Binding a Leptospira polyketide cyclase/dehydrase family protein

The target, a Leptospira protein of the polyketide cyclase/dehydrase and lipid transport family, has the sequence: MITTTVTFLVSYSLDDAFRFVADFRNLVYWGDRISNISPIPSRNGSHFPVYELLYSFGPFRLKANYFAKEWIPNSRMIMEIHNSFIDQRDIYTFQTSSRGTKITFTNHSKLKYPYHFGEWAFASRIRERIYKEMRQLQNCLYRDGSSSPKHFQIIRI

The starting design is a 65-residue minibinder: GFELYARFVWPNGSVMEGIYPIDGDDEDEDAQLDAIYDMMVRYFNLSPEDQAELRRQLDDARRQR

In silico complex, binder last:
């Protein structure tokens, strides 16, 4: 299983940041190669939201359902995708910060047979996708934030 | 294996930070660091000077004990 965790700050208030991210129709603005996303009815209408995604993977156009497994307004969401080659769990956590909102995103990805034999190569691609998406989400939630970094630090811990 | 902590700050006050687990043997580690370098250069809009500095910091982190 591959786990990727990113924490970042956005300038929006907690409520505004949560409402933007929790409306997964907005994935067309920050998701990687998402061509369409639509809410679909849950089976009994009282369950958490479900969205149908249309996205690209190489030459293929694919559908997936993005299921909510936990939904705590202004605090936390757990979303899942399950398909023939991968199971994914996305954990979104929101905390107030002095400068807006701190968002922590964790992706758990488990490759299915036979793709688990190339797990290291897929792990790199999955992490790349997640950092791209989180950078794009940060840009959506931080007006005029597309410039180069002014400072960065990489350290071993 | 080891872990990297990364922190990037933009002029508008944006901060992106995270922890990158580096797993496996030495060959896997080198390949993972190259992939991290390529991703950060591609998606974080780094100048050529910052690209060189990123490479230097990754190399330094790789060699720490």
């Amino acid at each position: 299983m591959i786990t990727t965790t990113v924490t970042f700050l956005v300038s929006y208030s907690l409520d505004d940041a949560f409402r933007f991210v929790a409306d997964f129709r907005n994935l067309v603005y920050w998701g990687d190669r998402i061509s369409n996303i639509s809410p679909i009815p849950s089976r009994n209408g009282s369950h958490f939201p479900v969205y149908e995604l249309l996205y690209s993977f190489g030459p293929f156009r694919l559908k997936a359902n993005y299921f909510a497994k936990e939904w705590i307004p202004n605090s936390r969401m757990i979303m899942e995708i399950h398909n023939s080659f991968i199971d994914q769990r996305d954990i979104y956590t929101f905390q107030t910060s002095s400068r807006g909102t701190k968002i922590t995103f964790t992706n758990h990805s488990k490759l299915k047979y036979p793709y688990h034999f190339g797990e290291w190569a897929f792990a790199s691609r999955i992490r790349e996708r997640i950092y791209k998406e989180m950078r794009q989400l940060q840009n959506c939630l931080y007006r005029d934030g597309s410039s180069s970094p002014k400072h960065f630090q990489i350290i071993r811990i | 294996g080891f872990e990297l902590y990364a922190r990037f700050v933009w002029p508008n006050g944006s901060v992106m930070e995270g922890i990158y687990p580096i797993d496996g043997d030495d060959e896997d580690e080198d390949a993972q660091l190259d992939a991290i370098y390529d991703m950060m250069v591609r998606y974080f809009n780094l100048s050529p000077e910052d690209q060189a500095e990123l490479r230097r910091q990754l190399d330094d982190a790789r060699r720490q004990r």

The site combines a target helix, bearing Trp120, Glu128 and Tyr131, with the target's terminal strands. The binder's first strand pairs with target residues Lys150 to Ile157, while its second strand and two helices meet the neighboring surface. All structures and outcomes here are computed predictions, and none comes from an assay. Each trial mutates the best design so far, and the contact partners named are target residues.

The first trial combines Phe2Glu, Tyr20Trp, Gln32Ala and Arg62Trp. Phe2 and Arg62 contact target Arg156, Tyr20 lies against Tyr131, and Gln32 against Trp120. Per the model, the set probably leaves affinity about the same, and it is dropped. Glu2 and Ala32 lose their packing partners, perhaps offset by Trp62 settling against Arg156.

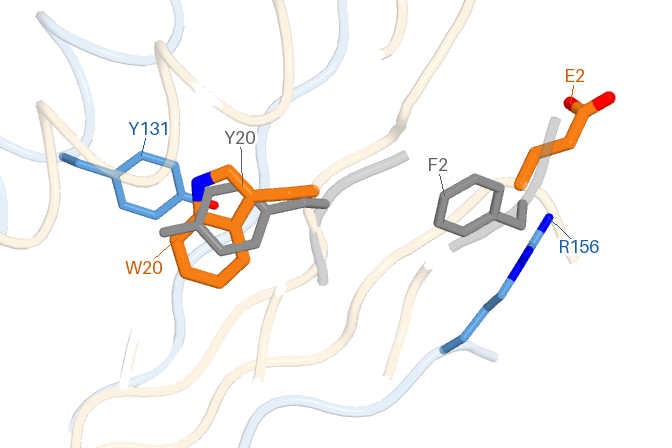
Tyr20Trp and Phe2Glu beside target Tyr131 and Arg156, with old side chains gray, new ones orange and target residues blue. The close-ups each come from a single predicted structure, whose polar contacts are dashed; the description keeps to bonds found in a majority of the models.

The second trial makes Glu3Arg, Arg7Lys, Tyr43Arg and Phe44Asn. The first two positions pair with the target backbone, Tyr43 hydrogen-bonds to Glu128, and Phe44 rests on Tyr131. The predicted outcome is a more stable complex, and all four are kept. Arg43 forms a salt bridge with Glu128, despite the nearby positive Lys132, and Asn44 hydrogen-bonds to Tyr131 and Arg135. Polar groups plausibly suit this charged helix, though no single mutation can be credited.

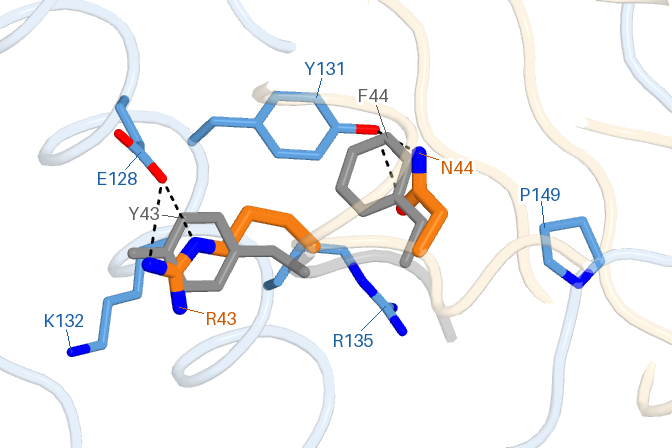
Tyr43Arg and Phe44Asn with target Glu128, Tyr131, Lys132 and Arg135.

Arg42Lys and Arg62Tyr replace a salt-bridge partner of target Glu128 and a residue whose backbone bonds to Arg156. In this variant, predicted recognition improves, and both are carried forward. Each new residue only grazes its partner. Binder Val9 and Asp23 gain packing on Lys150 and Trp120, but the contacts do not clearly explain the gain.

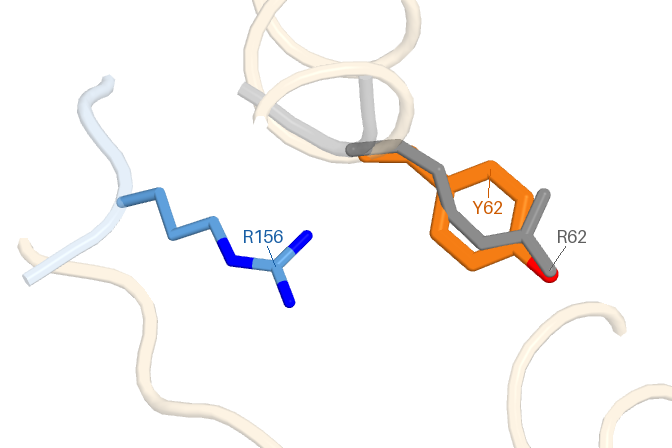
Arg62Tyr beside target Arg156.

Gly18Ala and Glu27Ala alter a strand residue that skims target Thr5 and Val6 and a helix residue with no lasting contact. When they are modeled, the complex is stabilized, and both are retained. Neither alanine adds a contact. Reduced backbone flexibility at position 18 may help, but that is an inference.

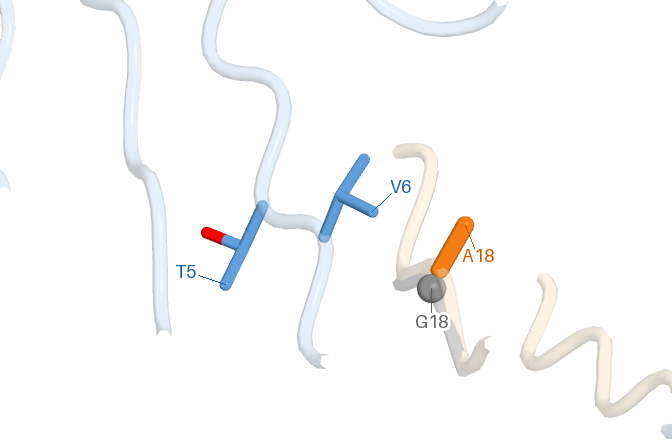
Gly18Ala near target Thr5 and Val6.

Next come Phe8Asn, Glu17Asp, Gln32Glu and Arg65Leu. Binder Phe8 nestles among target Pro149, Phe152 and Ile154, Glu17 pairs with Thr7, Gln32 contacts Trp120 and Arg127, and Arg65 touches Arg156. Per the model, the set probably lowers affinity greatly, and it is rejected. No reliable binding arrangement emerges. Losing the aromatic ring is one possible cause, and both asparagine and aspartate form strands poorly.

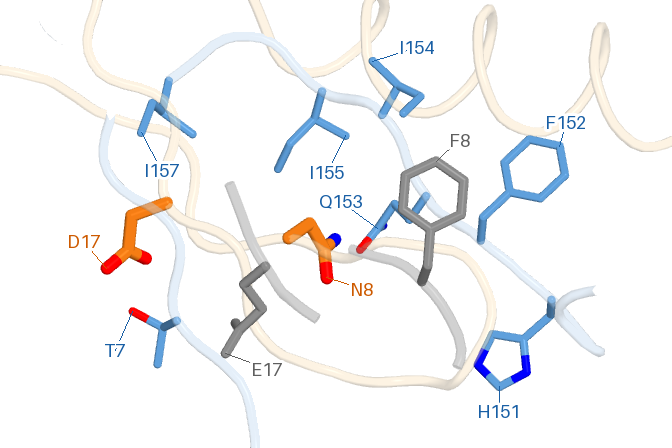
Phe8Asn and Glu17Asp overlaid on the earlier pose, with target Thr7, Phe152 and Ile154.

Trp10Gln and Tyr20Phe change two aromatics. Trp10 lies against target Arg135, Ser148 and Pro149, and Tyr20 against Thr4 and Arg127. The computed outcome is a less stable complex, and the pair is discarded. Phe20 keeps its partners, whereas Gln10 preserves a hydrogen bond to Ser147 but loses the indole's broad packing, the likelier cost.

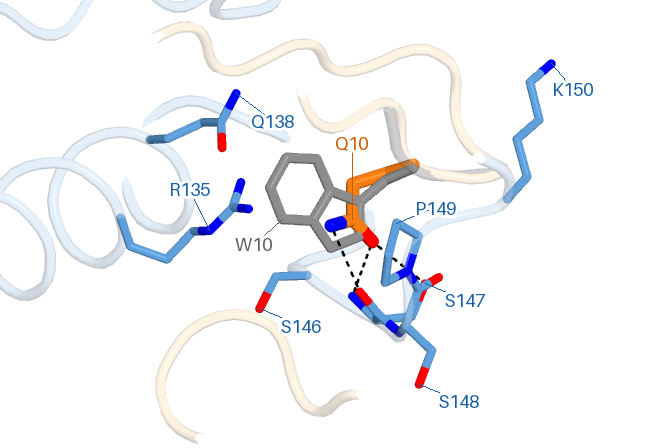
Trp10Gln with target Arg135, Ser147, Ser148 and Pro149.

Tyr5Val and Phe8Tyr affect the binder's first strand, where Tyr5 covers target Ile155 and Ile157 and Phe8 meets Pro149, Phe152 and Ile154. Predicted recognition is poorer than in the best design so far, which stands. Val5 retains its partners, but Tyr8 shifts to Tyr131, suggesting that a hydroxyl fits the nonpolar patch badly.

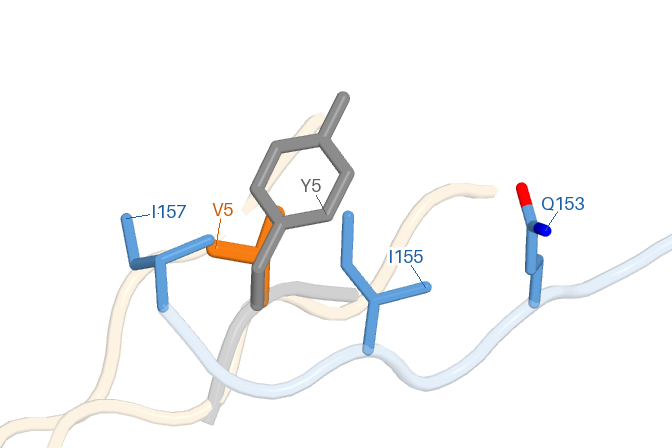
Tyr5Val with target Gln153, Ile155 and Ile157.

Met39Gly, Asn44Gly, Leu46Ala and Arg65Gln follow. Met39 spans target Arg127, Glu128 and Tyr131, Asn44 bonds to Tyr131, Leu46 touches Pro149, and Arg65 touches Arg156. When these are modeled, the complex is severely destabilized, and none is kept. The binder cannot be placed with confidence. The glycines probably both remove packing and loosen its first helix.

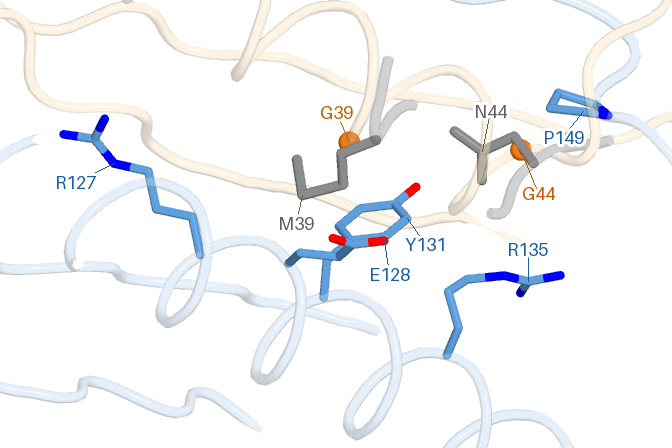
Asn44Gly and Met39Gly overlaid on the earlier pose, with target Arg127, Glu128 and Tyr131.

Phe8Tyr returns with Leu58Gly, and both original residues touch target Ile154. Per the model, the pair probably lowers affinity sharply, and it is rejected. Tyr8 again leaves Phe152 and Ile154, and Gly58 scarcely reaches Ile154. The nonpolar patch appears to lose cover from two sides, and glycine may also weaken the binder's second helix.

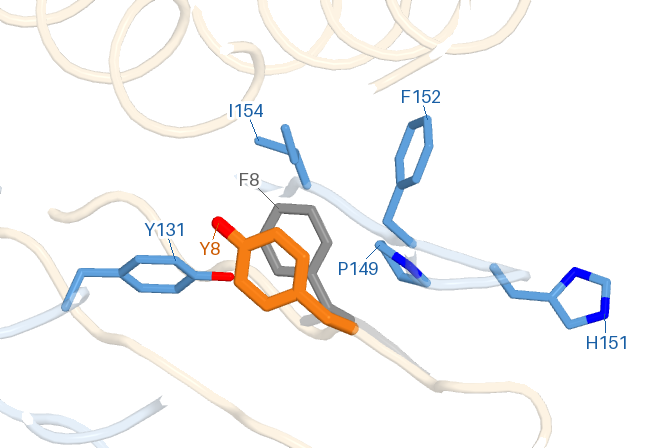
Phe8Tyr with target Tyr131, Pro149, Phe152 and Ile154.

The tenth trial makes Leu4Ala, Trp10Leu, Ala35Gln and Met39Asp. Leu4 and Ala35 only brush the target, while Trp10 lies on Pro149 and its neighbors and Met39 sits against Glu128. The predicted outcome is a far less stable complex, and the set is dropped. With no dependable structure, reasons are tentative: leucine offers less surface than tryptophan, and Asp39 may repel Glu128.

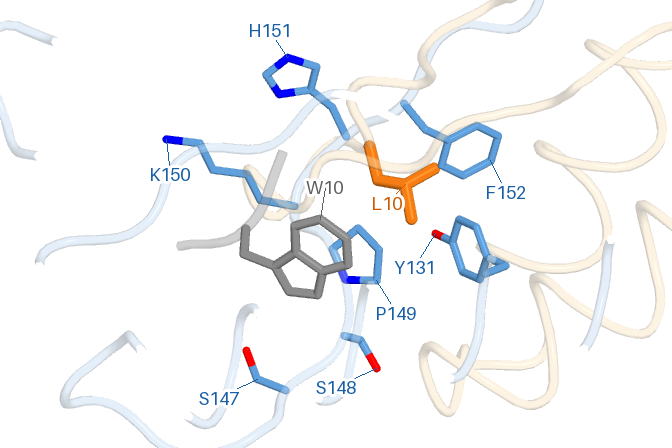
Trp10Leu overlaid on the earlier pose, with target Ser147, Ser148 and Pro149.

Met16Phe and Ala18Arg lie on the binder's second strand. Met16 reaches among target Val6, Phe8, Tyr131, Met134, Arg135 and Gln138, and Ala18 skims Thr5 and Val6. In this variant, predicted recognition is much poorer, and neither is kept. The binder shifts, bringing Phe16 to target Tyr29 and Arg18 to the backbone of Val28 and Gly31. The original site probably lacks room for one or both.

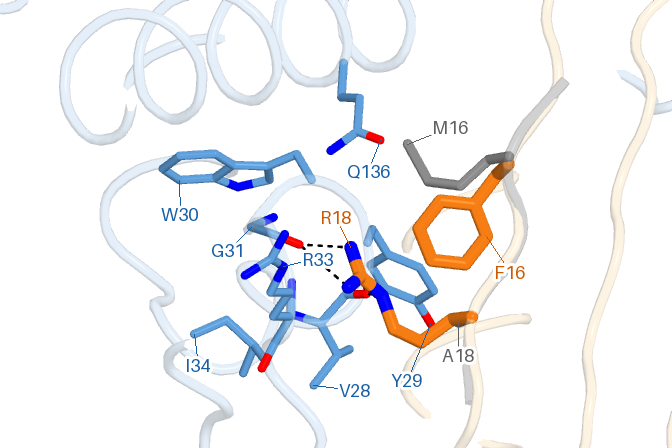
Met16Phe and Ala18Arg with target Val28, Tyr29 and Gly31, the earlier binder overlaid on the variant's pose.

Glu53Val and Arg65Glu change residues resting on target Phe152 and Arg156, respectively. When they are modeled, the complex is essentially unaffected, and they are not adopted. Val53 still meets Phe152, so this contact seems not to need a charge. Glu65 hardly engages Arg156 despite their opposite charges, perhaps because the chain end is mobile.

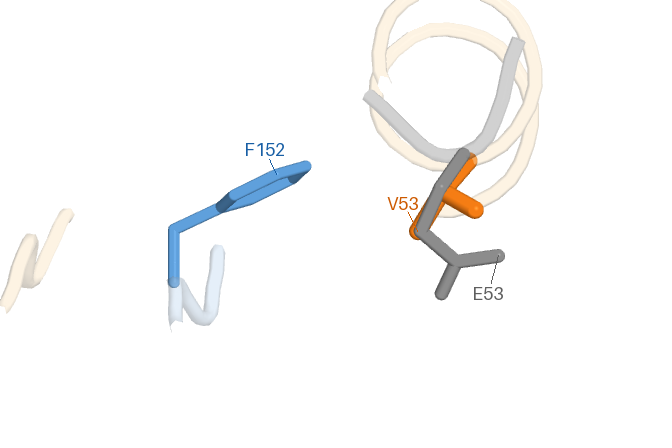
Glu53Val beside target Phe152.

Arg3Asp, Ala6Ile, Met39Val and Leu54Val are tried together. Arg3 pairs with target Ile157, Ala6 grazes Ile154, Met39 lies along the target helix, and Leu54 covers Phe152 and Ile154. Per the model, they probably lower affinity greatly, and they are rejected. Most of their contacts persist, but Val39 loses Arg127 and binder Arg43 loses its salt bridge. Branched valines may suit the helices poorly, though the contacts scarcely explain so large a drop.

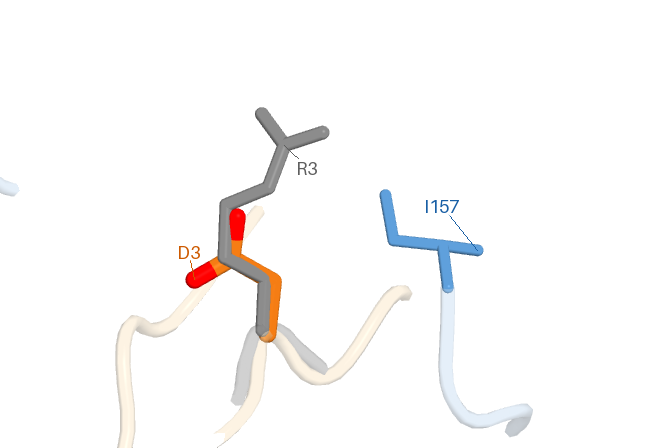
Arg3Asp beside target Ile157.

Another trial combines Val9Ala, Glu17Ala, Ile19Val and Arg43Lys. Val9 pairs with target Lys150 and His151, Glu17 with Thr7 and Ile19 with Thr5, while Arg43 bridges to Glu128. The computed outcome is strong destabilization, and the set is discarded. No trustworthy placement is found. Alanine can make the same backbone bonds but may support the strands less well.

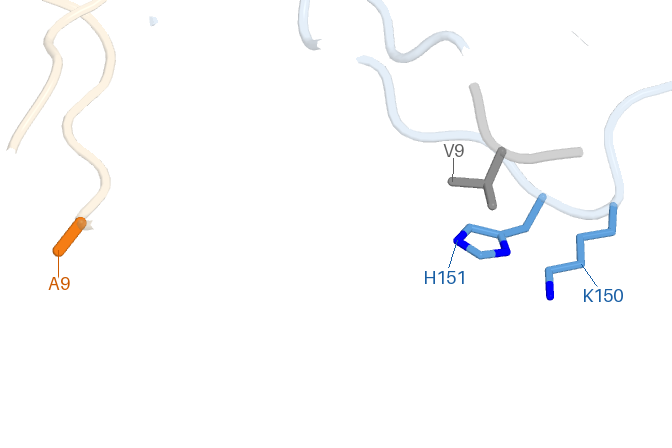
Val9Ala overlaid on the earlier pose, with target Lys150 and His151.

Glu17Phe and Arg65Met revisit the backbone partner of target Thr7 and the residue lying on Arg156. Predicted recognition is far poorer than in the best design so far, which stands. The binding arrangement is again uncertain. Since position 65 tolerates glutamate, suspicion falls on position 17, although its backbone contact does not explain a side-chain preference.

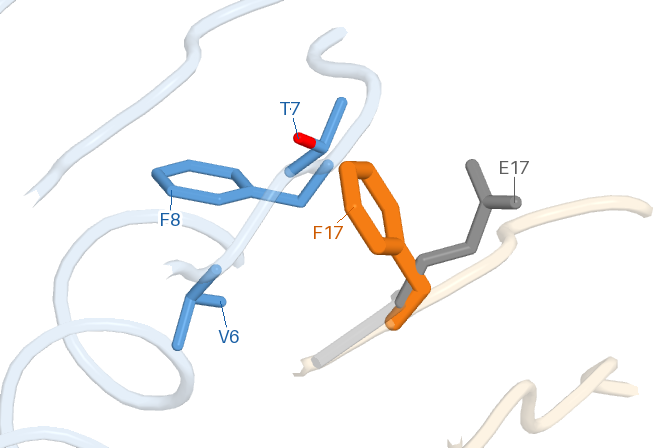
Glu17Phe overlaid on the earlier pose, with target Val6, Thr7 and Phe8.

Asp28Ile and Ala35Asn replace a hydrogen-bond partner of target Trp120 and a residue just reaching Ser124. When they are modeled, stability is little changed, and they are left out. Ile28 still touches Trp120 without bonding to it. Asn35 bonds to Arg127 as binder Pro21 and Gln32 cease to, so gains and losses may cancel.

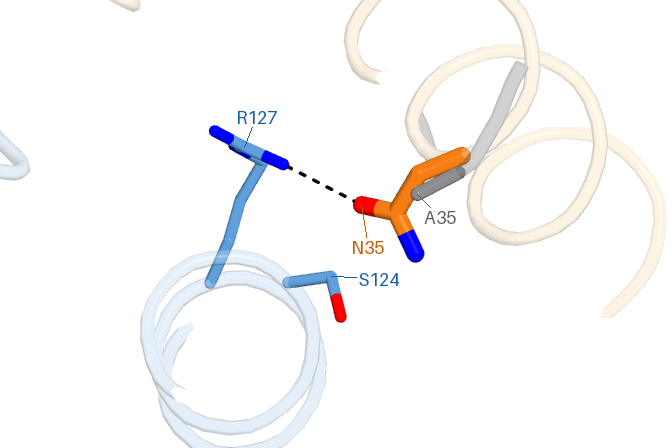
Ala35Asn with target Ser124 and Arg127.

Gly13Lys and Lys42Arg alter a residue skimming target Leu9 and Tyr142 and one that now bridges to Glu128. Per the model, the pair probably does not alter affinity, and it is not kept. Lys13 stays peripheral and Arg42 maintains the salt bridge, suggesting that either positive residue serves at position 42.

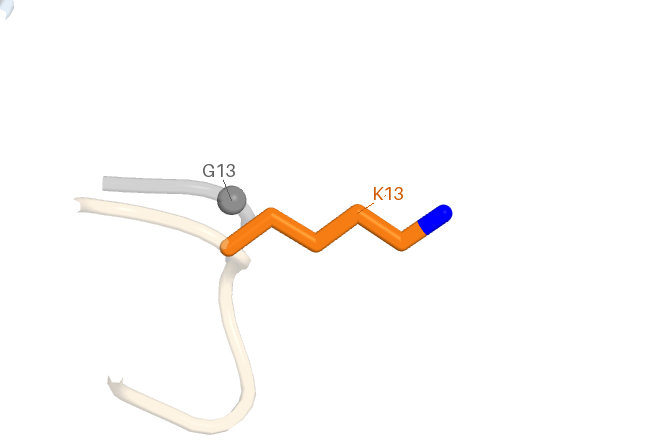
Gly13Lys on the binder.

The best design overall carries Glu3Arg, Arg7Lys, Gly18Ala, Glu27Ala, Arg42Lys, Tyr43Arg, Phe44Asn and Arg62Tyr. It is predicted to bind far better than the start, with a confidently modeled interface. Its sequence is: GFRLYAKFVWPNGSVMEAIYPIDGDDADEDAQLDAIYDMMVKRNNLSPEDQAELRRQLDDAYRQR

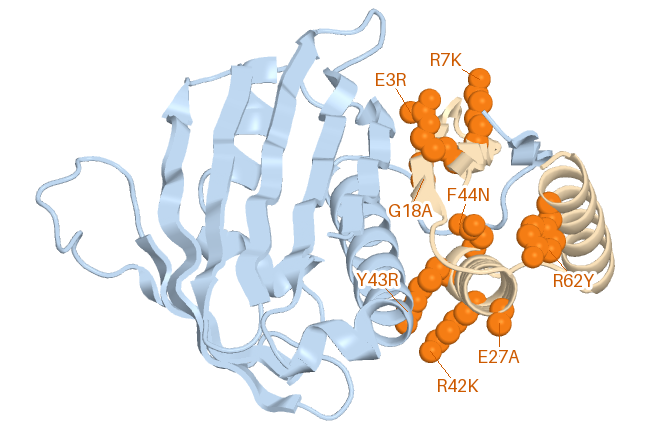
The final complex, with the target pale blue, the binder pale orange and side chains that differ from the start as orange spheres.

The predictions favor a binder that pairs with both terminal strands of the target, through binder positions 3, 5, 7 and 9 on one side and 15, 17 and 19 on the other. Nonpolar side chains appear to anchor it: phenylalanine at 8 and leucines at 54 and 58 around target Ile154, tryptophan at 10 over Pro149, and flexible methionines at 16 and 39 against the target helix. That helix also seems to welcome positive residues at binder positions 42 and 43, facing Glu128, and asparagine at 44, facing Tyr131. Positions 13, 28 and 53 look more tolerant.

The predictions disfavor polar groups at binder position 8, smaller residues at 10 or 39, bulk at 16 and 18, replacement of Glu17, and glycine in the contacting helices. Because every trial changes several residues, each preference is inferred from mutations made in combination.